Designing a nanobody against a DUF1508 domain-containing protein

Our target is a small protein containing DUF1508, a domain of unknown function. The site we are looking at combines an exposed beta strand with the face of a neighbouring helix, and the binder is a nanobody of 126 residues. All structures and binding effects here are inferred by computation, and none has been observed in an experiment.

Target sequence: MAAGKKFATIENHETNRRATCHYSSEWGEFTVRFFKGTEHQAGADYKTTDRVDALNTATHWSNEHGR

Starting nanobody: QVQLQESGGGLVAAGGSLRLSCAASGNVSSINVMGWYRQAPGKERELVASIFNSGVLLYADSVKGRFTISRDNAKNTVYLAMASLKPEDTAVYYCAAEDSGYGYGLYYPDPPPAYWGQGTQVTVSS

Predicted structure:
Amino acid sequence: MAAGKKFATIENHETNRRATCHYSSEWGEFTVRFFKGTEHQAGADYKTTDRVDALNTATHWSNEHGR
Amino acid sequence: QVQLQESGGGLVAAGGSLRLSCAASGNVSSINVMGWYRQAPGKERELVASIFNSGVLLYADSVKGRFTISRDNAKNTVYLAMASLKPEDTAVYYCAAEDSGYGYGLYYPDPPPAYWGQGTQVTVSS
Repeated sequence: MAAGKKFATIENHETNRRATCHYSSEWGEFTVRFFKGTEHQAGADYKTTDRVDALNTATHWSNEHGR
Repeated sequence: QVQLQESGGGLVAAGGSLRLSCAASGNVSSINVMGWYRQAPGKERELVASIFNSGVLLYADSVKGRFTISRDNAKNTVYLAMASLKPEDTAVYYCAAEDSGYGYGLYYPDPPPAYWGQGTQVTVSS
């Protein structure tokens, strides 16, 4: 299932983590994609119907250090 | 209470640059995130960029790569450096802030952030 249109990028240069938030109007669904540097963490995509949940998840992940 | 004062708006040609400033005063130690919204005529207000106390940066996709948010902690001031401006960037830009702990962030307008500036007009001519 396609992640939809990207609407936000969350970055933390101290942790070298980044997340992108996407919305699919076709499916009514948000997708968060996670990156360590430039490397997409395939298989870890997070899906939700709640925009705030998507943005909070992206922000929280971007603040975490090497787990 | 927190007061937010924007400056730096104006008229600029397409392809040009501007830097907006937002100075925070009052009980600033309670602020956990500051950022910028914008509202064009006839459109809904949208989040442009945010900077969290933790160092997390958030950018709307429409501005990623062209705008840079930054902070001067000594001055309690957040900046929005806008480059490669397009007519579509024309809007009133509002500084906003949210205090620690209670869920509302600068992620969307409902519920709105706790603190807002008065807004500064940015007009990009074609």

Numbering runs sequentially along each chain, without an antibody numbering scheme. On the target, the strand covers Lys6 to Asn12 and leads into a loop at His13 and Glu14. The helix presents Arg51, Val52, Leu55, Asn56, Thr59, Ser62 and Asn63.

The starting nanobody lays CDR2 along that strand, pairing the backbones of its Leu57 and Tyr59 with the target's Glu11 and Thr9. Framework residues Asp61 and Lys64 form salt bridges with the target's Lys6 and Glu11, while Tyr107 and Tyr108 of CDR3 rest against the helix. Every mutation is in the nanobody, and each variant is built on and compared with the current lead, the best design so far.

Variant 1. We begin with Y107F, and predicted binding is essentially unchanged. In CDR3, Tyr107 lies against the target's Leu55 and Asn56 and hydrogen-bonds to Thr59. Phenylalanine lacks the hydroxyl and loses that bond, but its ring keeps the packing and also reaches Val52. The loss and the gain may roughly cancel. We keep the starting design.

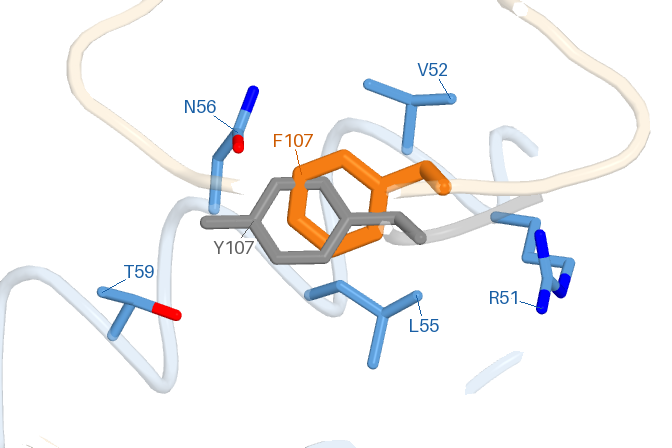
Y107F beside target residues Arg51, Val52, Leu55, Asn56 and Thr59, with the old side chain gray, the new one orange and the target's residues blue. Each close-up shows one of several predicted models, with close polar atoms joined by dashes; some don't hold up in repeat predictions, and the text doesn't count them.

Variant 2. With P109D, the nanobody is expected to be a much weaker binder. Pro109 in CDR3 makes no lasting contact with the target, yet with aspartate there, no reliable binding arrangement emerges. The contacts don't explain this. Proline restricts the backbone, so it may help hold the neighbouring tyrosines in place. The mutation is dropped.

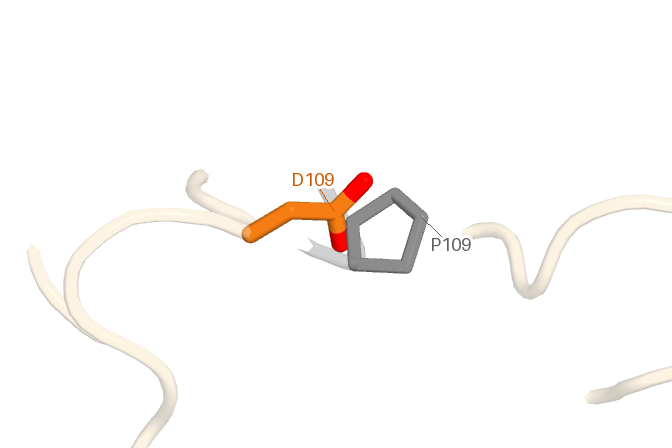
P109D in close-up, with no target residue near enough to be drawn.

Variant 3. The combination S54L/Y59N/Y108W is computed to be strongly unfavorable. In the current lead, Ser54 hydrogen-bonds to the target's Asn63, Tyr59 pairs with the strand at Thr9, and Tyr108 rests on Val52. Leucine cannot make serine's side-chain bond, asparagine is less suited to a strand, and tryptophan needs more room. The variant cannot be placed on the target with confidence, and we can't say which mutation is responsible. None is kept.

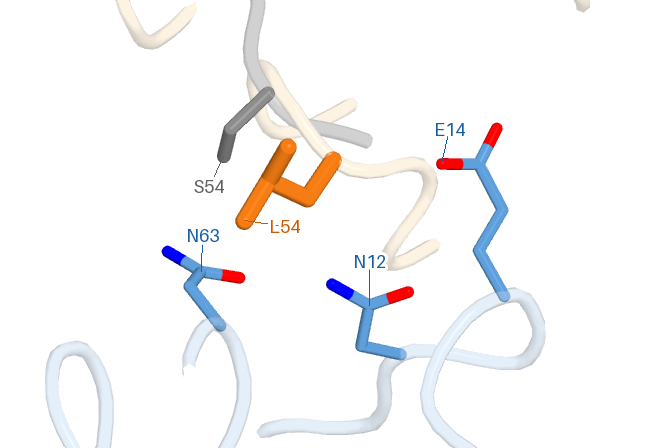
S54L shown with the target's Asn12, Glu14 and Asn63.

Variant 4. Next is Y107F/P113S/A114L, all in CDR3, and predicted binding is stronger. Phe107 again gives up the bond to the target's Thr59 and packs against Val52, Leu55 and Asn56, but now its backbone also hydrogen-bonds to Arg51. Positions 113 and 114 have no persistent target contact before or after. Since Y107F alone was neutral, one or both of those mutations probably contribute, perhaps by changing how the loop sits. This becomes the current lead, with all three mutations.

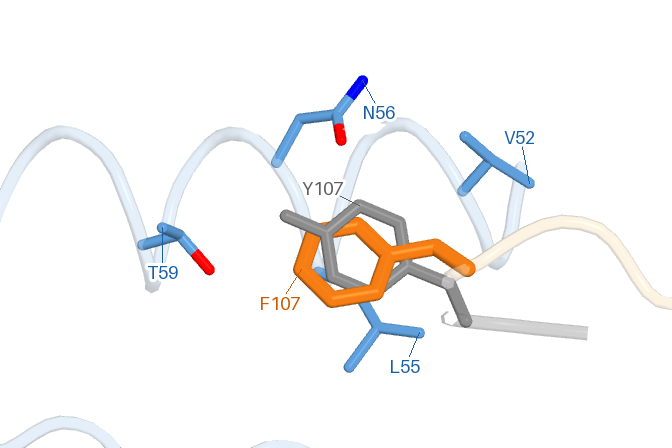
Y107F with the target's Val52, Leu55, Asn56 and Thr59.

Variant 5. For L57Y, the predicted effect is strongly negative. Leu57 in CDR2 pairs with the target's Glu11 through the backbone, something tyrosine could in principle do too. Even so, the model finds no convincing fit for the complex. The larger ring may be awkward beside the target's strand and loop, so we stay with leucine.

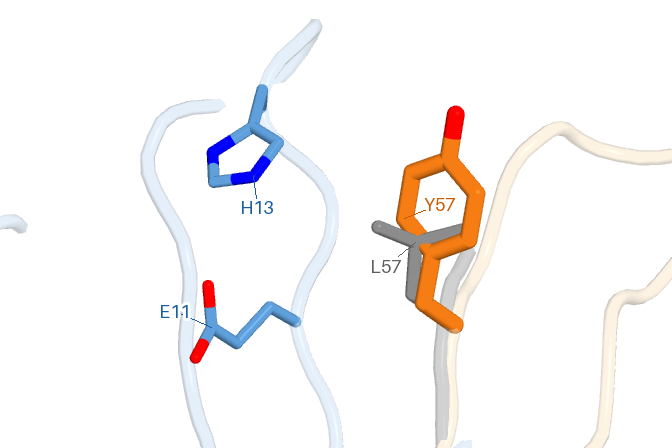
L57Y next to the target's Glu11 and His13.

Variant 6. One position along, we try L58F, and the modelled interaction gets much stronger. Leu58 packs against the target's Ile10 alone. Phe58 keeps that contact and extends to Ala8 on the strand and Leu55 on the helix. Together these side chains make a hydrophobic patch, and the broad, flat ring seems to cover it more completely than leucine does. Phe58 is carried forward in the new lead.

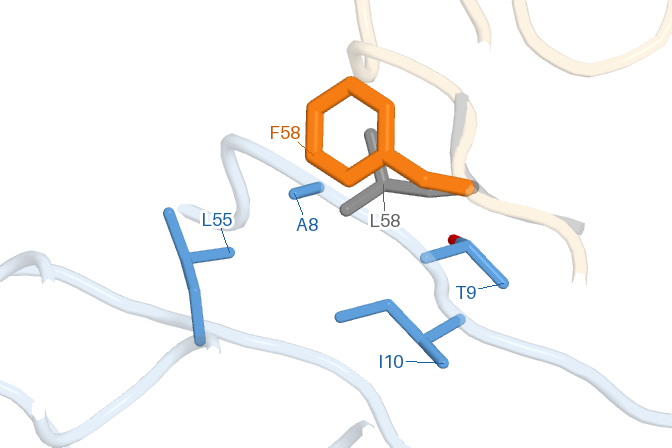
L58F among the target's Ala8, Thr9, Ile10 and Leu55.

Variant 7. At the same position, F58N makes predicted binding far weaker. The ring that covered the target's Ala8, Ile10 and Leu55 gives way to a short polar amide, and the nanobody no longer has a well-defined place on the target. Those nonpolar side chains offer an amide no hydrogen-bonding partner, which probably adds to the cost of lost packing. Phe58 stays.

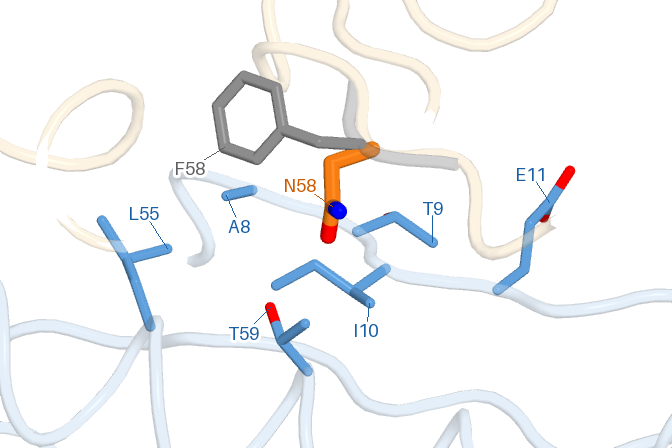
F58N laid onto the earlier design's pose, near the target's Ala8, Ile10, Leu55 and Thr59.

Variant 8. Returning to CDR3, F107Y is computed to be favorable. In the current lead, Phe107 packs on the target's Leu55 and bonds to Arg51 through its backbone. Tyrosine preserves both and restores the hydrogen bond to Thr59. Why should the hydroxyl matter now, when removing it in variant 1 made little difference? There, phenylalanine had a compensating contact with Val52, which it lacks in this lead, so the bond may now be a net gain. We carry Tyr107 forward with Phe58, Ser113 and Leu114.

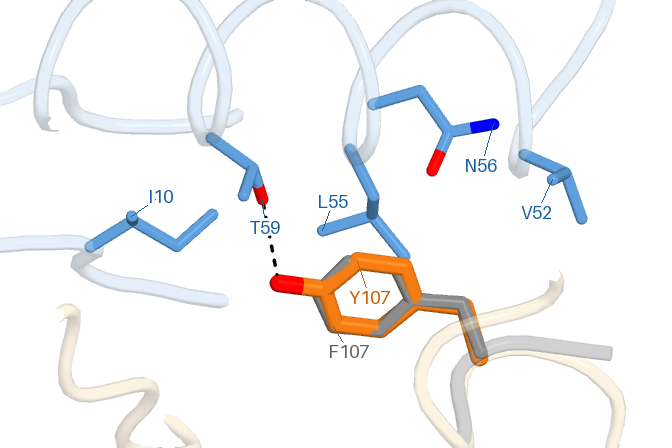
F107Y with the target's Ile10, Val52, Leu55, Asn56 and Thr59.

Variant 9. F52L/S54T/G55E, all in CDR2, is expected to give a much weaker binder. Phe52 had been packing on the target's Thr59, Ser54 bonding to Asn63, and Gly55 just grazing Glu11 and Asn12. After the mutations, the binding arrangement is uncertain. A glutamate near the target's Glu11 could be repelled, and replacing glycine may strain the turn, but the smaller side chain at 52 or the branched one at 54 could also matter. The lead is unchanged.

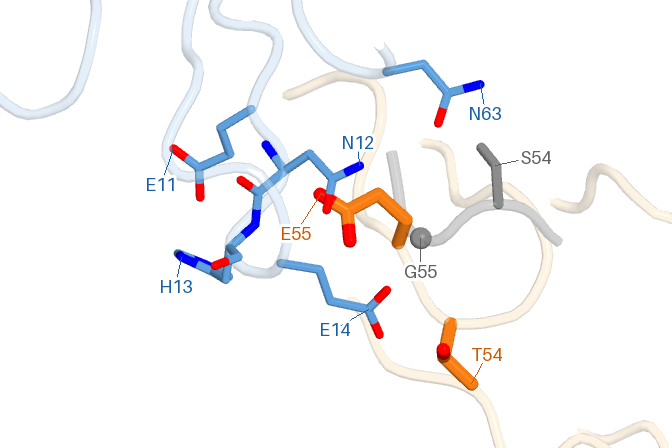
G55E and S54T laid onto the earlier design's pose, with the target's Glu11, Asn12, His13, Glu14 and Asn63.

Variant 10. With V56L/L57V/Y104L, the modelled interaction gets much weaker. In CDR2, Val56 sits against the target's Asn12, Ser62 and Asn63, and Leu57 both pairs with and packs on Glu11. Tyr104 in CDR3 only brushes Asn56. The variant yields no dependable model of the complex. Leucine and valine are both hydrophobic, so shape may matter along this strand, although we can't separate that from the loss of the ring at 104. We keep none of these.

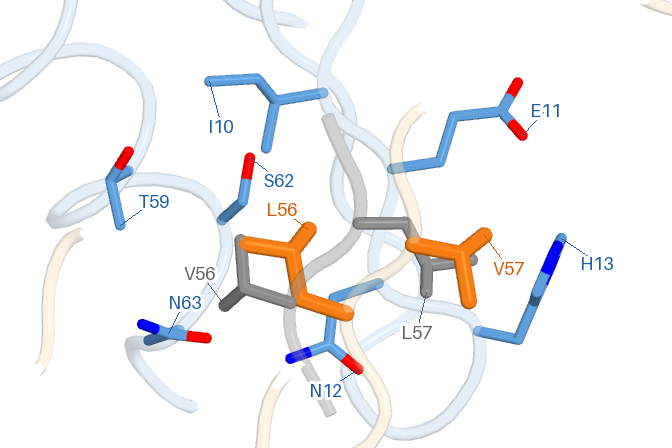
V56L and L57V near the target's Ile10, Glu11, Asn12, Ser62 and Asn63.

Variant 11. Now consider F58W, whose predicted effect is strongly negative. Phenylalanine spans the target's Ala8, Ile10 and Leu55, whereas the tryptophan variant cannot be positioned reliably. Both are aromatic, so that property alone is not enough. The double ring is probably too bulky for the space between strand and helix, and we retain Phe58.

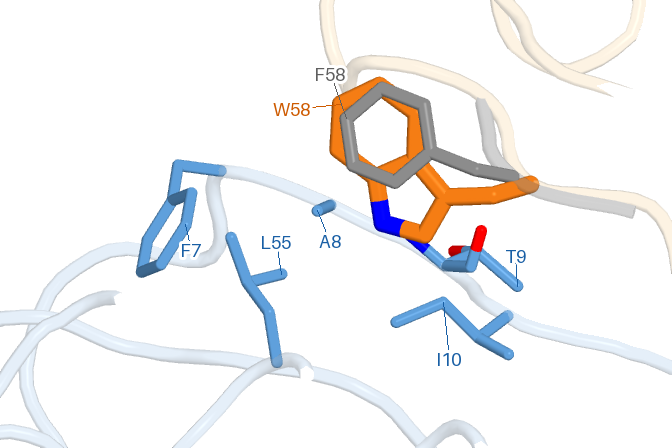
F58W laid onto the earlier design's pose, with the target's Phe7, Ala8, Thr9, Ile10 and Leu55.

Variant 12. L57R/F58R/Y59N is computed to be highly unfavorable. It rewrites the CDR2 segment that pairs with the target's Glu11 and Thr9 and covers Ala8, Ile10 and Leu55, and no trustworthy arrangement remains. Arginine at 57 might seem a good partner for Glu11, but arginine at 58 would put a charge on the hydrophobic patch. That is a plausible cause, though the mutations are not tested separately. The current lead stands.

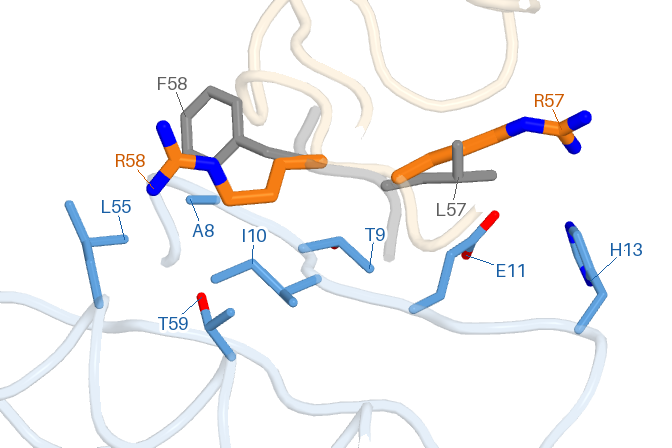
F58R and L57R laid onto the earlier design's pose, with the target's Ala8, Ile10, Glu11, His13 and Leu55.

Variant 13. With F58V, predicted binding is much weaker. Val58 still touches the target's Ile10, but the contacts that phenylalanine made with Ala8 and Leu55 are gone. Valine is hydrophobic and well suited to strands, so the likely problem is reach: it is too short to bridge over to the helix. It is not adopted.

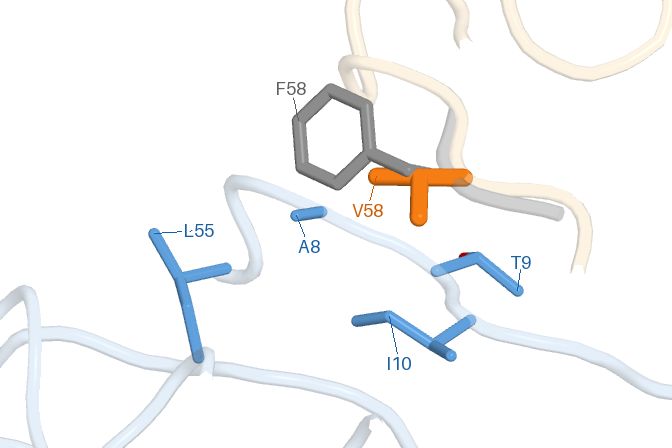
F58V beside the target's Ala8, Thr9, Ile10 and Leu55.

Variant 14. The nanobody carrying G55Q/F58L/Y59W is expected to be a far weaker binder. These mutations replace the glycine near the target's Glu11 and Asn12, the ring on the hydrophobic patch, and the tyrosine paired with Thr9. Where the variant would sit is unclear. Returning to leucine presumably gives up the gain of variant 6, but earlier designs with Leu58 did settle on the target, so the other mutations may add to the damage. We set it aside.

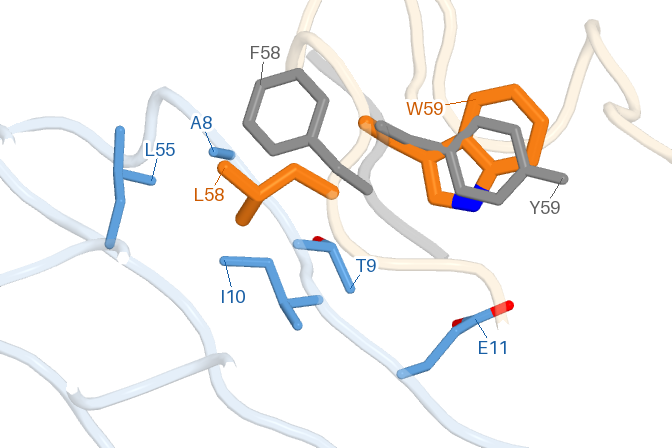
F58L and Y59W laid onto the earlier design's pose, near the target's Ala8, Thr9, Ile10, Glu11 and Leu55.

Variant 15. L57Y comes up again, now alongside Phe58 and Tyr107, and the modelled interaction gets much weaker. This time we can inspect the contacts. Tyr57 keeps the backbone pairing with the target's Glu11, but loses leucine's packing against that residue and leans on His13 instead. The new contact apparently doesn't make up for the old fit, in keeping with variant 5. Leu57 remains.

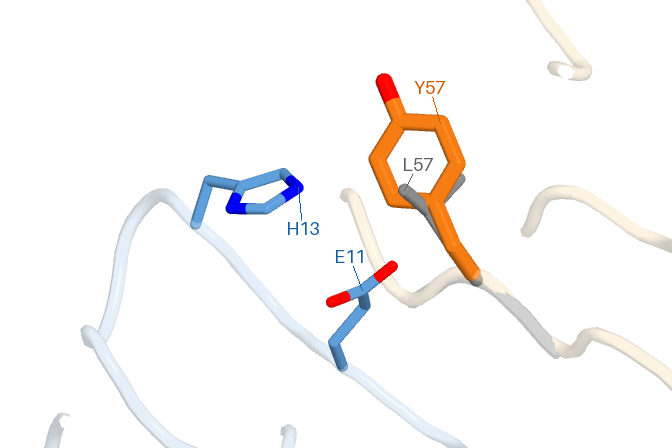
L57Y shown with the target's Glu11 and His13.

Variant 16. For Y108K in CDR3, the predicted effect is strongly negative. Tyr108 rests against Val52 on the target's helix, and with lysine the model cannot settle on a bound position. A flexible, charged side chain is probably a poor substitute for a ring on that nonpolar surface, and the nearby Arg51 of the target could repel it. We hold on to Tyr108.

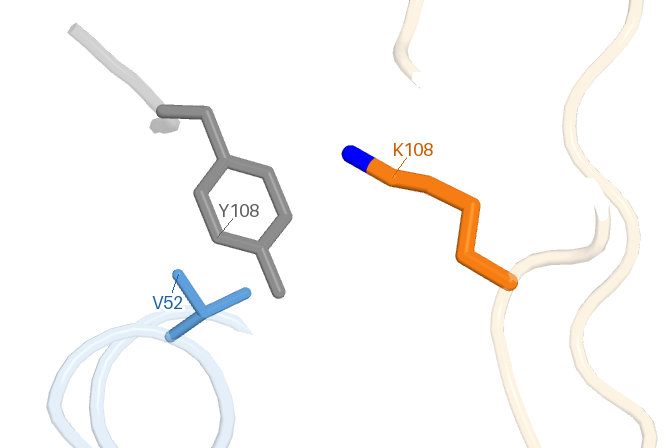
Y108K laid onto the earlier design's pose, beside the target's Val52.

Variant 17. N32D/S54R/F58L makes predicted binding far weaker. Position 32 in CDR1 has no sustained target contact either way. At 54, serine's bond to the target's Asn63 is replaced by a backbone hydrogen bond to Asn12. Leu58 touches only Ile10, giving up Ala8 and Leu55. That shrunken contact fits what we have seen at 58, although the other mutations may share the responsibility. The lead stays as it is.

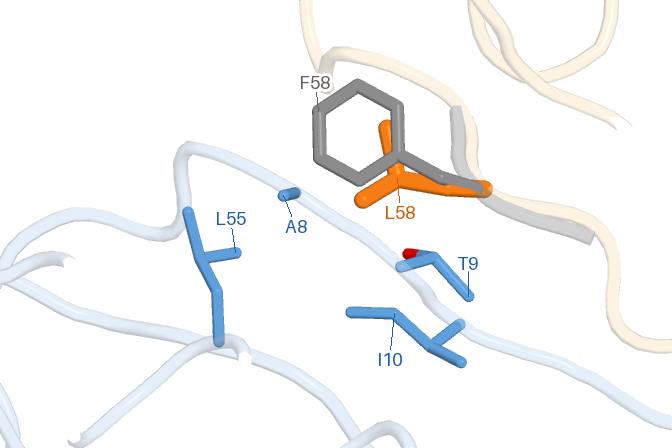
F58L with the target's Ala8, Thr9, Ile10 and Leu55.

The best design overall is therefore variant 8. It differs from the start by L58F/P113S/A114L, with position 107 back at tyrosine. Its predicted binding is much stronger than that of the starting nanobody, and its interface is modelled with confidence.

Final nanobody: QVQLQESGGGLVAAGGSLRLSCAASGNVSSINVMGWYRQAPGKERELVASIFNSGVLFYADSVKGRFTISRDNAKNTVYLAMASLKPEDTAVYYCAAEDSGYGYGLYYPDPPSLYWGQGTQVTVSS

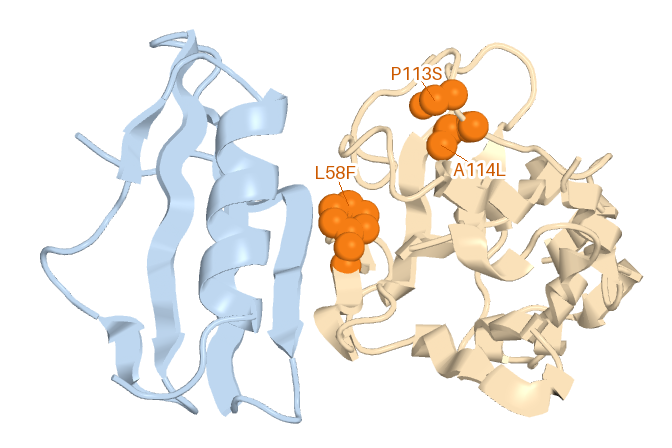
The whole final complex, with the target pale blue, the nanobody pale orange and the side chains that differ from the start as orange spheres.

So what does this target want from a binder? The predictions favor a strand that pairs with its own, through the nanobody's Leu57, Tyr59 and Asp61 opposite the target's Glu11, Thr9 and Phe7. The clearest preference is for phenylalanine at 58, bridging the target's Ala8, Ile10 and Leu55. Leucine and valine reach less of that patch, tryptophan appears too large, and polar asparagine fares badly. At 57, leucine is favored over tyrosine.

Along the helix, the predictions favor tyrosine at 107, which packs on the target's Leu55 and bonds to Thr59 and Arg51, and tyrosine over lysine at 108, against Val52. The nanobody's Phe52, Ser54 and Val56 complete the helix contacts, and Gly55 sits in the turn. These four were changed only in combinations, all computed to be unfavorable, so their individual needs remain uncertain. The salt bridges from Asp61 and Lys64 persist but were never tested. Away from the contacts, the predictions favor keeping Pro109 and the Ser113 and Leu114 pair. Above all, they argue against putting polar, charged or ill-fitting side chains where the nanobody's rings meet the target's hydrophobic surface.